Replacements in a minibinder for DoxX

The target is DoxX from Bacillales, with this sequence: MRYEQVQFSDELRKRIEHTEGALQSYIDALLSEYNSAFAELELDFEAGLEREGTDPFQPGYNSSVSIGIIDIDGEVPYIHLINIWQCERTFLGLPISMNIPGSKVTGEMLDESIEDIKEELKEFLEEVLADEHEHALNEQGL

The starting binder has this sequence: DKKELFRILAKIVQKTIKKYRGGRKKLNKEDIILIINEVKKEIEPYLSPKTQKKFLAFLAKLLLQ

This is the structural model for those sequences.
């Protein structure tokens, strides 16, 4: 969902912050729920909310949640990232850093509901577990 | 160290998807191919060939959803 600078209200700020908090809390809950299943496969994970900037309405701000799965070798074979909110300056639809004539400040918020994103995150973990079980069976075949 | 590798890879994926999606359009299959090809080049120094294959295959699967 795209927002122009005139739409940067206290209500929109609260929606951004609420979404960031809700998804971070859900990721924490998911990691706790799946910790044993991944530990049995000798897999670990890193996850969290990442922010660039401090003010959602300043160009250059972005926030996202991500999950990375880490194997016993310390490599990262699986990653998933969901952008929540991004504020940028654009000229003719292209991101720029300078305030030039004709440039605009816009925001982009994820289109899906919080509930749809929660389902997507859980499906990612289930798909990783399924992929790892498949790989384990193939290695036994040799 | 593991956190740094994760953050590097997440940044590569994030920036590459943003480059081809832009702010307003959905990814088509051609965009996904371009994303995967660019990500492949960018992750090469950080992952073994076996892990690169897993990473790219799974990323492509996610983007097609």
């Amino acid at each position: 969902m795209r927002y122009e600078q005139v739409q940067f209200s206290d209500e929109l700020r609260k929606r951004i912050e609420h979404t960031e908090g809700a998804l971070q809390s859900y990721i924490d809950a998911l990691l706790s729920e799946y910790n044993s299943a991944f530990a049995e496969l000798e897999l670990d994970f890193e996850a969290g909310l990442e922010r660039e900037g401090t003010d959602p309405f300043q160009p250059g701000y972005n926030s996202s949640v991500s999950i990375g799965i880490i194997d016993i070798d310390g490599e990262v074979p699986y990653i998933h990232l969901i952008n929540i909110w991004q504020c940028e300056r654009t000229f003719l639809g292209l991101p720029i850093s300078m305030n030039i004539p004709g440039s605009k400040v816009t925001g982009e918020m994820l289109d899906e509901s919080i509930e749809d994103i929660k389902e997507e995150l859980k499906e990612f973990l289930e798909e990783v577990l399924a992929d790892e079980h498949e790989h384990a069976l193939n290695e036994q075949g040799l | 160290d593991k956190k740094e590798l994760f953050r590097i890879l997440a940044k590569i994926v994030q920036k590459t998807i943003k480059k081809y999606r832009g702010g307003r359009k959905k990814l088509n299959k051609e965009d996904i191919i371009l994303i995967i090809n660019e990500v492949k080049k960018e992750i090469e120094p950080y992952l073994s060939p076996k892990t690169q294959k897993k990473f790219l295959a799974f990323l492509a699967k996610l983007l097609l959803q």

All structures and binding changes described here are predictions of a computer model rather than experimental observations.

What does S48Y do to the starting binder? It is predicted to destabilize the complex. In a binder loop, S48 hydrogen-bonds to target E75 through both backbone and side chain. Tyrosine keeps the backbone bond but otherwise only rests against E75, suggesting that serine's short reach places its hydroxyl better. The starting design remains the running best.

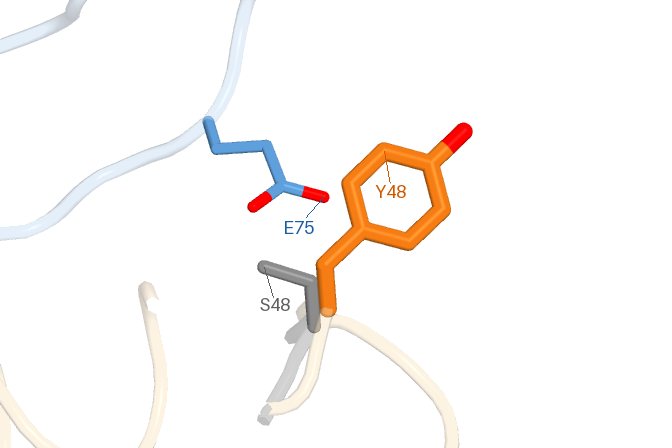
S48Y beside target E75, with the old side chain in gray, the new one in orange and target residues in blue. These views use one predicted model apiece and draw its polar contacts as dashes; a bond that most other predictions lack is treated as absent in the text.

How does Q14K+F55A fare? The model predicts a less stable complex, and the pair is dropped. In binder helix 1, lysine 14 trades glutamine's hydrogen bond to target N83 for bonds to N62 and S64. In helix 3, alanine 55 still touches target P77 but cannot reach I79, which binder F6 also loses. Thinner hydrophobic packing may outweigh the new bonds.

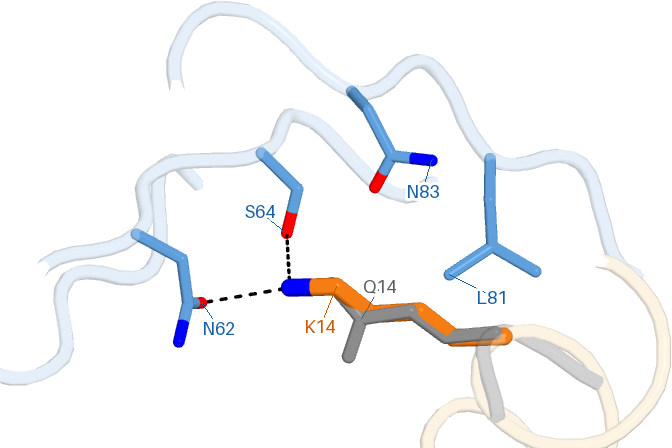
Q14K with target N62, S64, L81 and N83.

What about L9Y+S48Y? This mutant is predicted to destabilize the complex severely and is discarded. Binder L9, in helix 1, ordinarily lies against target V76, but the mutant has no reliable docked arrangement to inspect. S48Y was already unfavorable alone, and a bulky ring at position 9 plausibly adds to the damage.

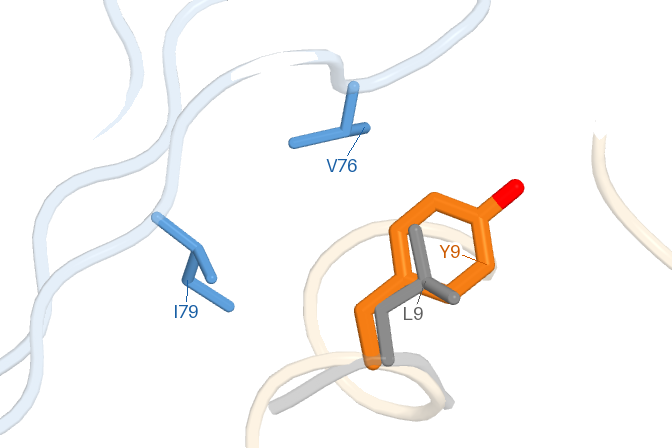
L9Y with target V76 and I79.

What follows from L9D+K50M? A large loss of stability is predicted, so neither replacement stays. Aspartate puts a charge where binder L9 met the nonpolar target V76, while methionine cannot form the salt bridge from binder K50 to target E139. Either could hurt, but the model cannot place this binder with confidence.

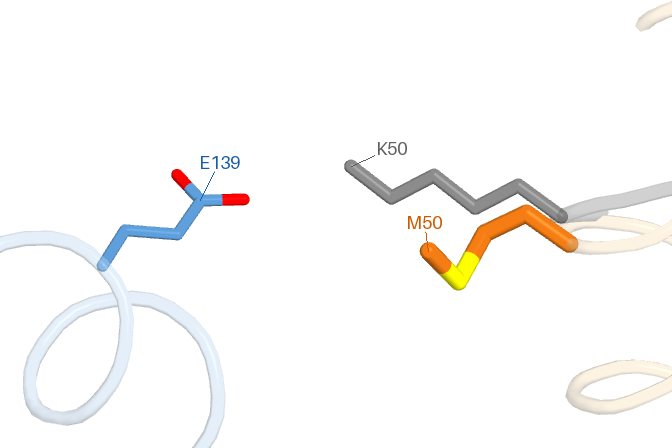
K50M near target E139, with the mutant laid onto the earlier design's pose.

How does the complex respond to L47Q+F55W? It is predicted to be strongly destabilized, and the running best stands. Binder loop residue L47 only grazes target E75 and V76, whereas binder F55 sits against P77 and I79. Tryptophan might be too large there, although the mutant's position is too uncertain to check.

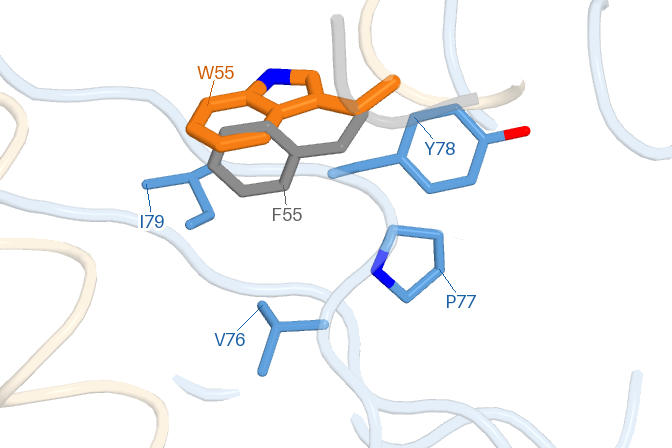
F55W with target V76, P77, Y78 and I79.

What happens with L9F alone? It is predicted to destabilize the complex greatly and is rejected. Phenylalanine touches target V76 just as leucine did, and binder L47 gains contact with target E75, so the contacts do not explain the loss. Perhaps a rigid ring fits poorly here.

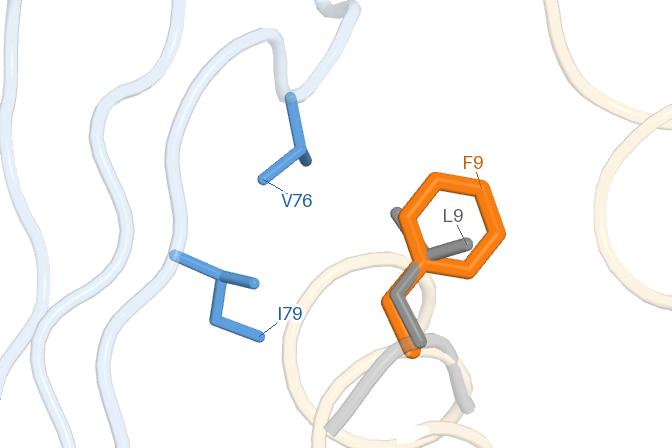
L9F with target V76 and I79.

Where does R7M+F55N lead? Predicted stability falls, and the pair is set aside. Methionine 7 in binder helix 1 settles against target E50, which arginine hardly reached. Asparagine 55 hydrogen-bonds to the backbone of target P77 but gives up the ring's packing on P77 and I79, a possible cause of the decline. Other contacts shift too, with binder Q14 bonding to the backbone of target L81 instead of to N83.

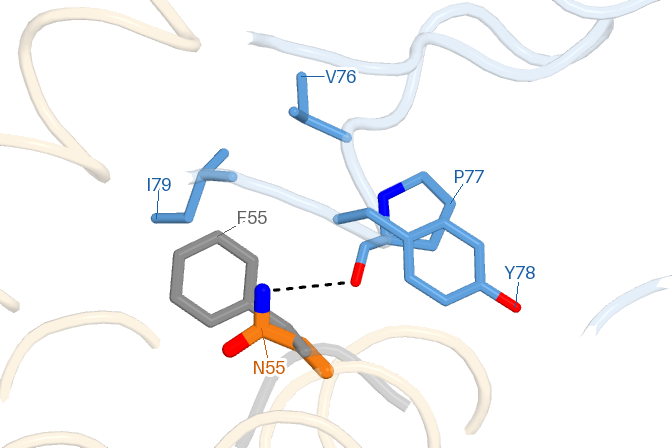
F55N with target V76, P77, Y78 and I79.

What is the effect of L5I+G23Y? Predicted stability is about the same. Isoleucine 5 in binder helix 1 largely withdraws from target V76, while tyrosine 23, in a binder loop, leans on target R2, which glycine scarcely met. These changes may cancel, or both may be minor. Neither is kept.

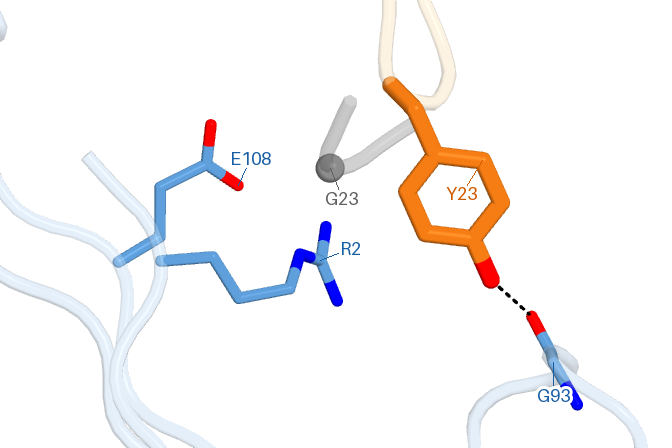
G23Y with target R2, G93 and E108.

How does A10M+K54Y compare with the running best? It is predicted to destabilize the complex and is not adopted. Methionine 10 reaches target S66, I79 and L81, much farther than alanine, but binder F6 loses I79 and binder F55 loses P77. Tyrosine 54 in helix 3 hydrogen-bonds to target H135 while giving up lysine's salt bridge to E132 and its contact with Y78. The new contacts seem not to repay those displaced.

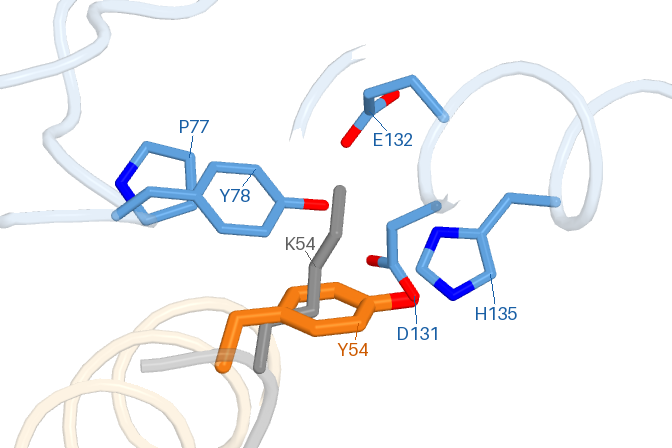
K54Y with target P77, Y78, D131, E132 and H135.

What does L9I+T51I bring? The model predicts essentially no change in stability, and the running best is retained. Isoleucine 9 leaves target V76 and only brushes I79. Isoleucine 51 in helix 3 keeps threonine's packing on target E75 and P77 but has no hydroxyl to bond with E75. New contacts, including binder V13 against target L81, may compensate.

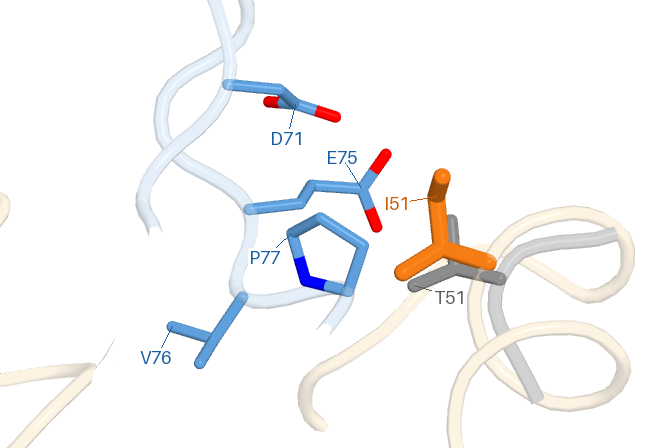
T51I with target D71, E75, V76 and P77.

What comes of R24G? Stability is predicted to hold roughly level, and the replacement is not kept. This binder loop arginine has no lasting partner on the target, and glycine merely skims target E108, so there was probably little to lose.

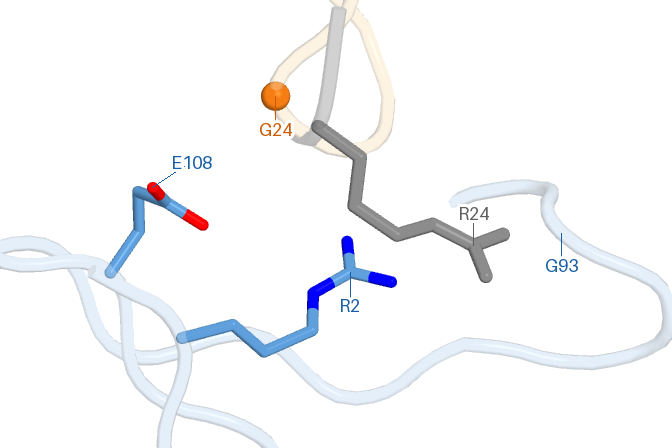
R24G with target R2, G93 and E108.

And K3Y? It too is predicted to leave stability about unchanged and is passed over. Near the start of binder helix 1, tyrosine keeps lysine's contact with target E46 and adds I70, while binder K2 forms a salt bridge with target D44. Extra contact here appears to matter little.

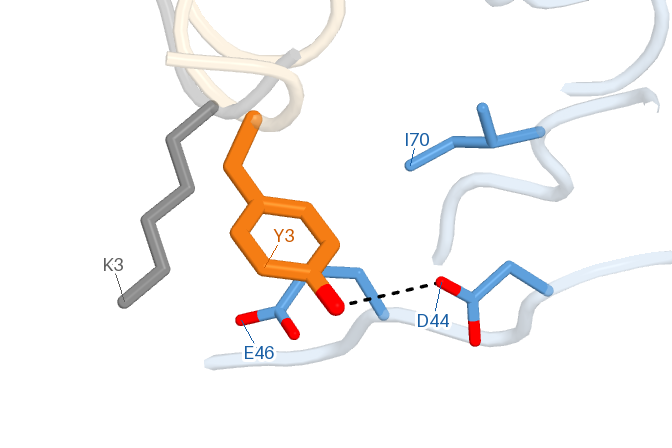
K3Y with target D44, E46 and I70.

What happens under K18S+F55N? The pair is predicted to destabilize the complex sharply and is discarded. Serine 18 in binder helix 1 loses lysine's salt bridge to target E88 and hardly reaches N83 or Q86. Asparagine 55 bonds to the target backbone at V76 and P77 but again loses I79. Every mutant replacing F55 has fared poorly, which points to the value of its ring, though each also carried another replacement.

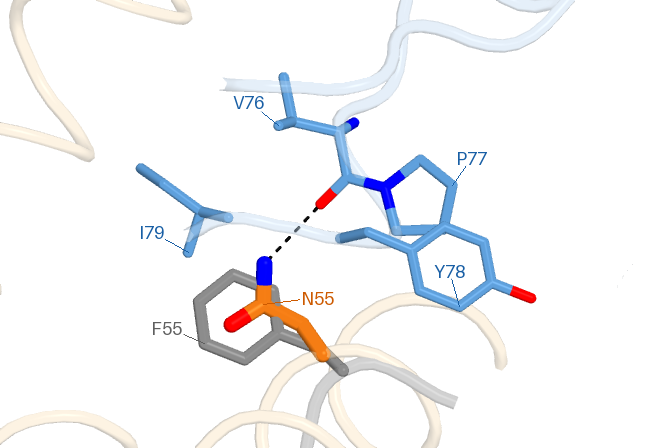
F55N with target V76, P77, Y78 and I79.

How does K11R perform? No appreciable change in stability is predicted, and lysine stays. Binder K11, in helix 1, forms a salt bridge with target E52, whereas arginine finds no consistent partner despite its equal charge. That bridge therefore seems dispensable.

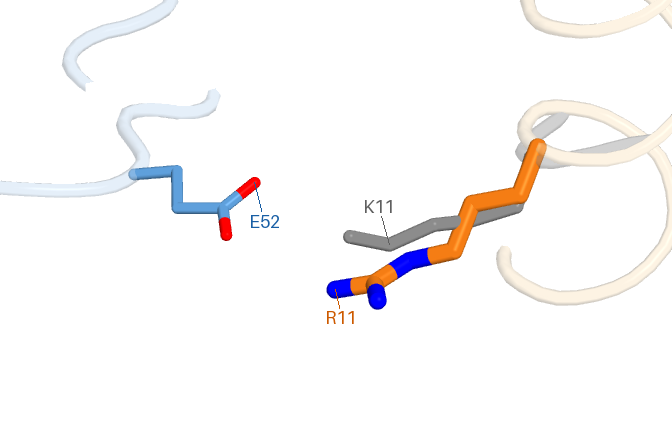
K11R with target E52.

What does L62Q do? It is predicted to stabilize the complex and becomes the running best. Near the end of binder helix 3, leucine only packed against target F124. Glutamine keeps that contact and adds hydrogen bonds to target H80 and the backbone of I79. The gain probably comes from a side chain of similar size whose amide can satisfy nearby polar groups.

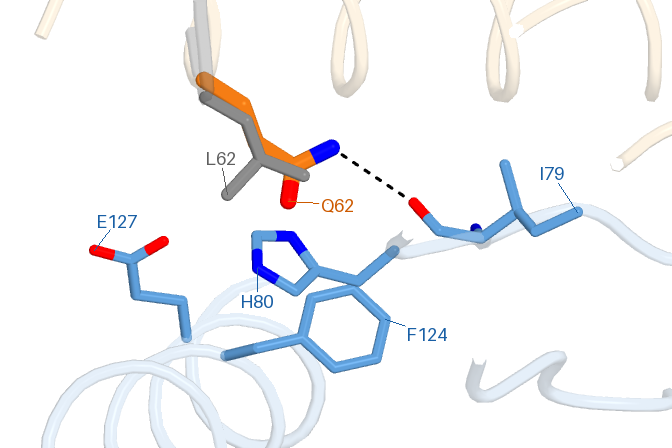
L62Q with target I79, H80, F124 and E127.

What does K18Q+F58N do on top of L62Q? The pair is predicted to stabilize the complex further, and both replacements are carried forward. Glutamine 18 exchanges the salt bridge to target E88 for contact with Q86. In helix 3, binder F58 lay against target Y78, F124, E127, V128 and D131; asparagine keeps only Y78 of these and hydrogen-bonds to the backbone of P77.

Elsewhere, binder K15 and K61 form salt bridges with target E52 and E127 respectively, while binder Q14 loses its bond to target N83. Removing the ring beside acidic residues may let helix 3 settle better, but neither replacement can be credited separately.

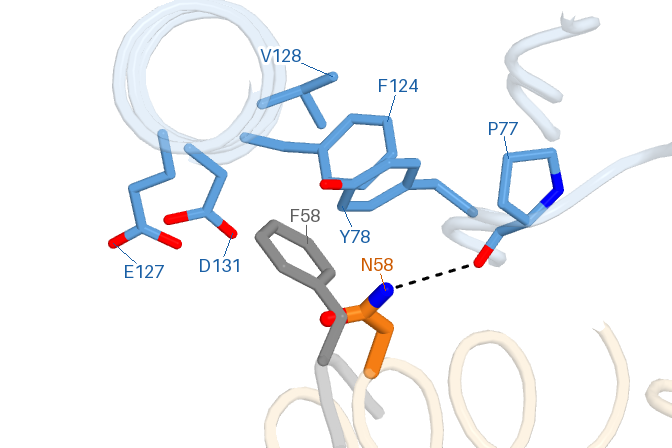
F58N with target P77, Y78, F124, E127, V128 and D131.

What does Q14K do by itself in this running best? Predicted stability barely moves, so glutamine stays. Lysine keeps the contact with target L81 and bonds to N62 and S64, but binder K61 loses its bridge to target E127. This hints that F55A was the costly part of Q14K+F55A, although the surrounding sequence now differs.

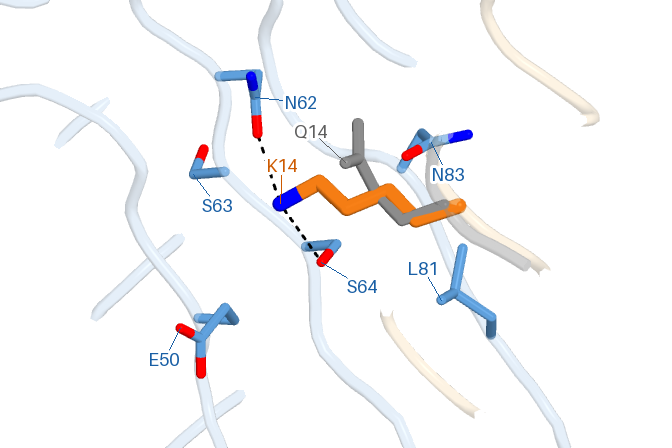
Q14K with target E50, N62, S63, S64, L81 and N83.

How does F6Y+L47N turn out? It is predicted to destabilize the complex and is not kept. Tyrosine 6 preserves phenylalanine's broad packing on the target strands and adds hydrogen bonds to S66 and the backbone of G48. Asparagine 47 trades contact with target E75 for a bond to the backbone of V76. The contacts offer no clear explanation, though burying polar groups can cost more than their bonds return.

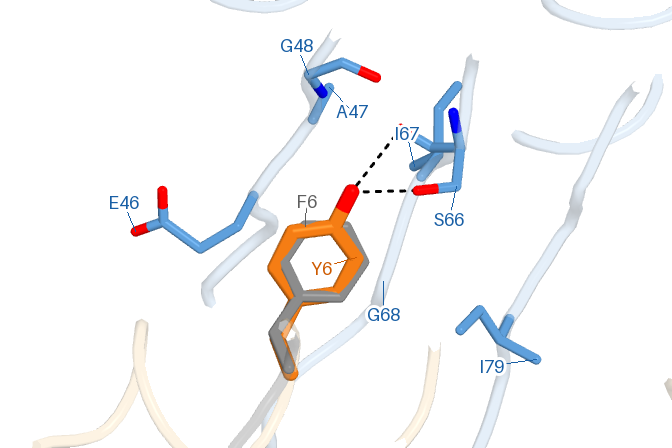
F6Y with target E46, A47, G48, S66, I67, G68 and I79.

The overall best design carries K18Q+F58N+L62Q. It is predicted to form a much more stable complex than the starting binder, with a confidently modelled interface. Its sequence is: DKKELFRILAKIVQKTIQKYRGGRKKLNKEDIILIINEVKKEIEPYLSPKTQKKFLANLAKQLLQ

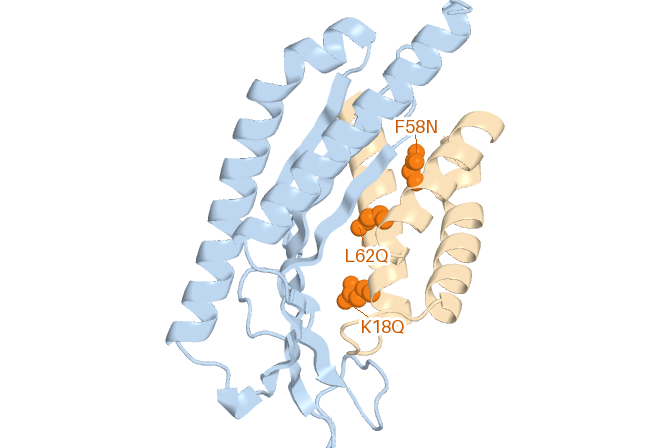
The final complex, with the target pale blue, the binder pale orange and the side chains that differ from the start as orange spheres.

The predictions favor a nonpolar center on the binder: phenylalanine 6 against the target strands around S66, G68 and I79, phenylalanine 55 against target P77 and I79, and an aliphatic residue at position 9 near target V76. Beside it, they favor serine 48 bonding to target E75, and the best design also retains lysine 54 paired with target E132.

Along binder helix 3, they favor amides that reach the target's backbone. Glutamine 62 has the clearest support, and in the final model it touches target H80 and bonds to the backbone of L81. Asparagine 58 bonds to the backbone of target P77 and is favored together with glutamine 18, which lies against target Q86.

The predictions argue against rings at binder position 9 and tyrosine at 48 and, less certainly because the replacements came in pairs, against charge at 9 or any tested substitute for phenylalanine 55. The changes tried at binder positions 3, 11, 23 and 24 offer no predicted gain, so added contact alone is a poor guide on this target.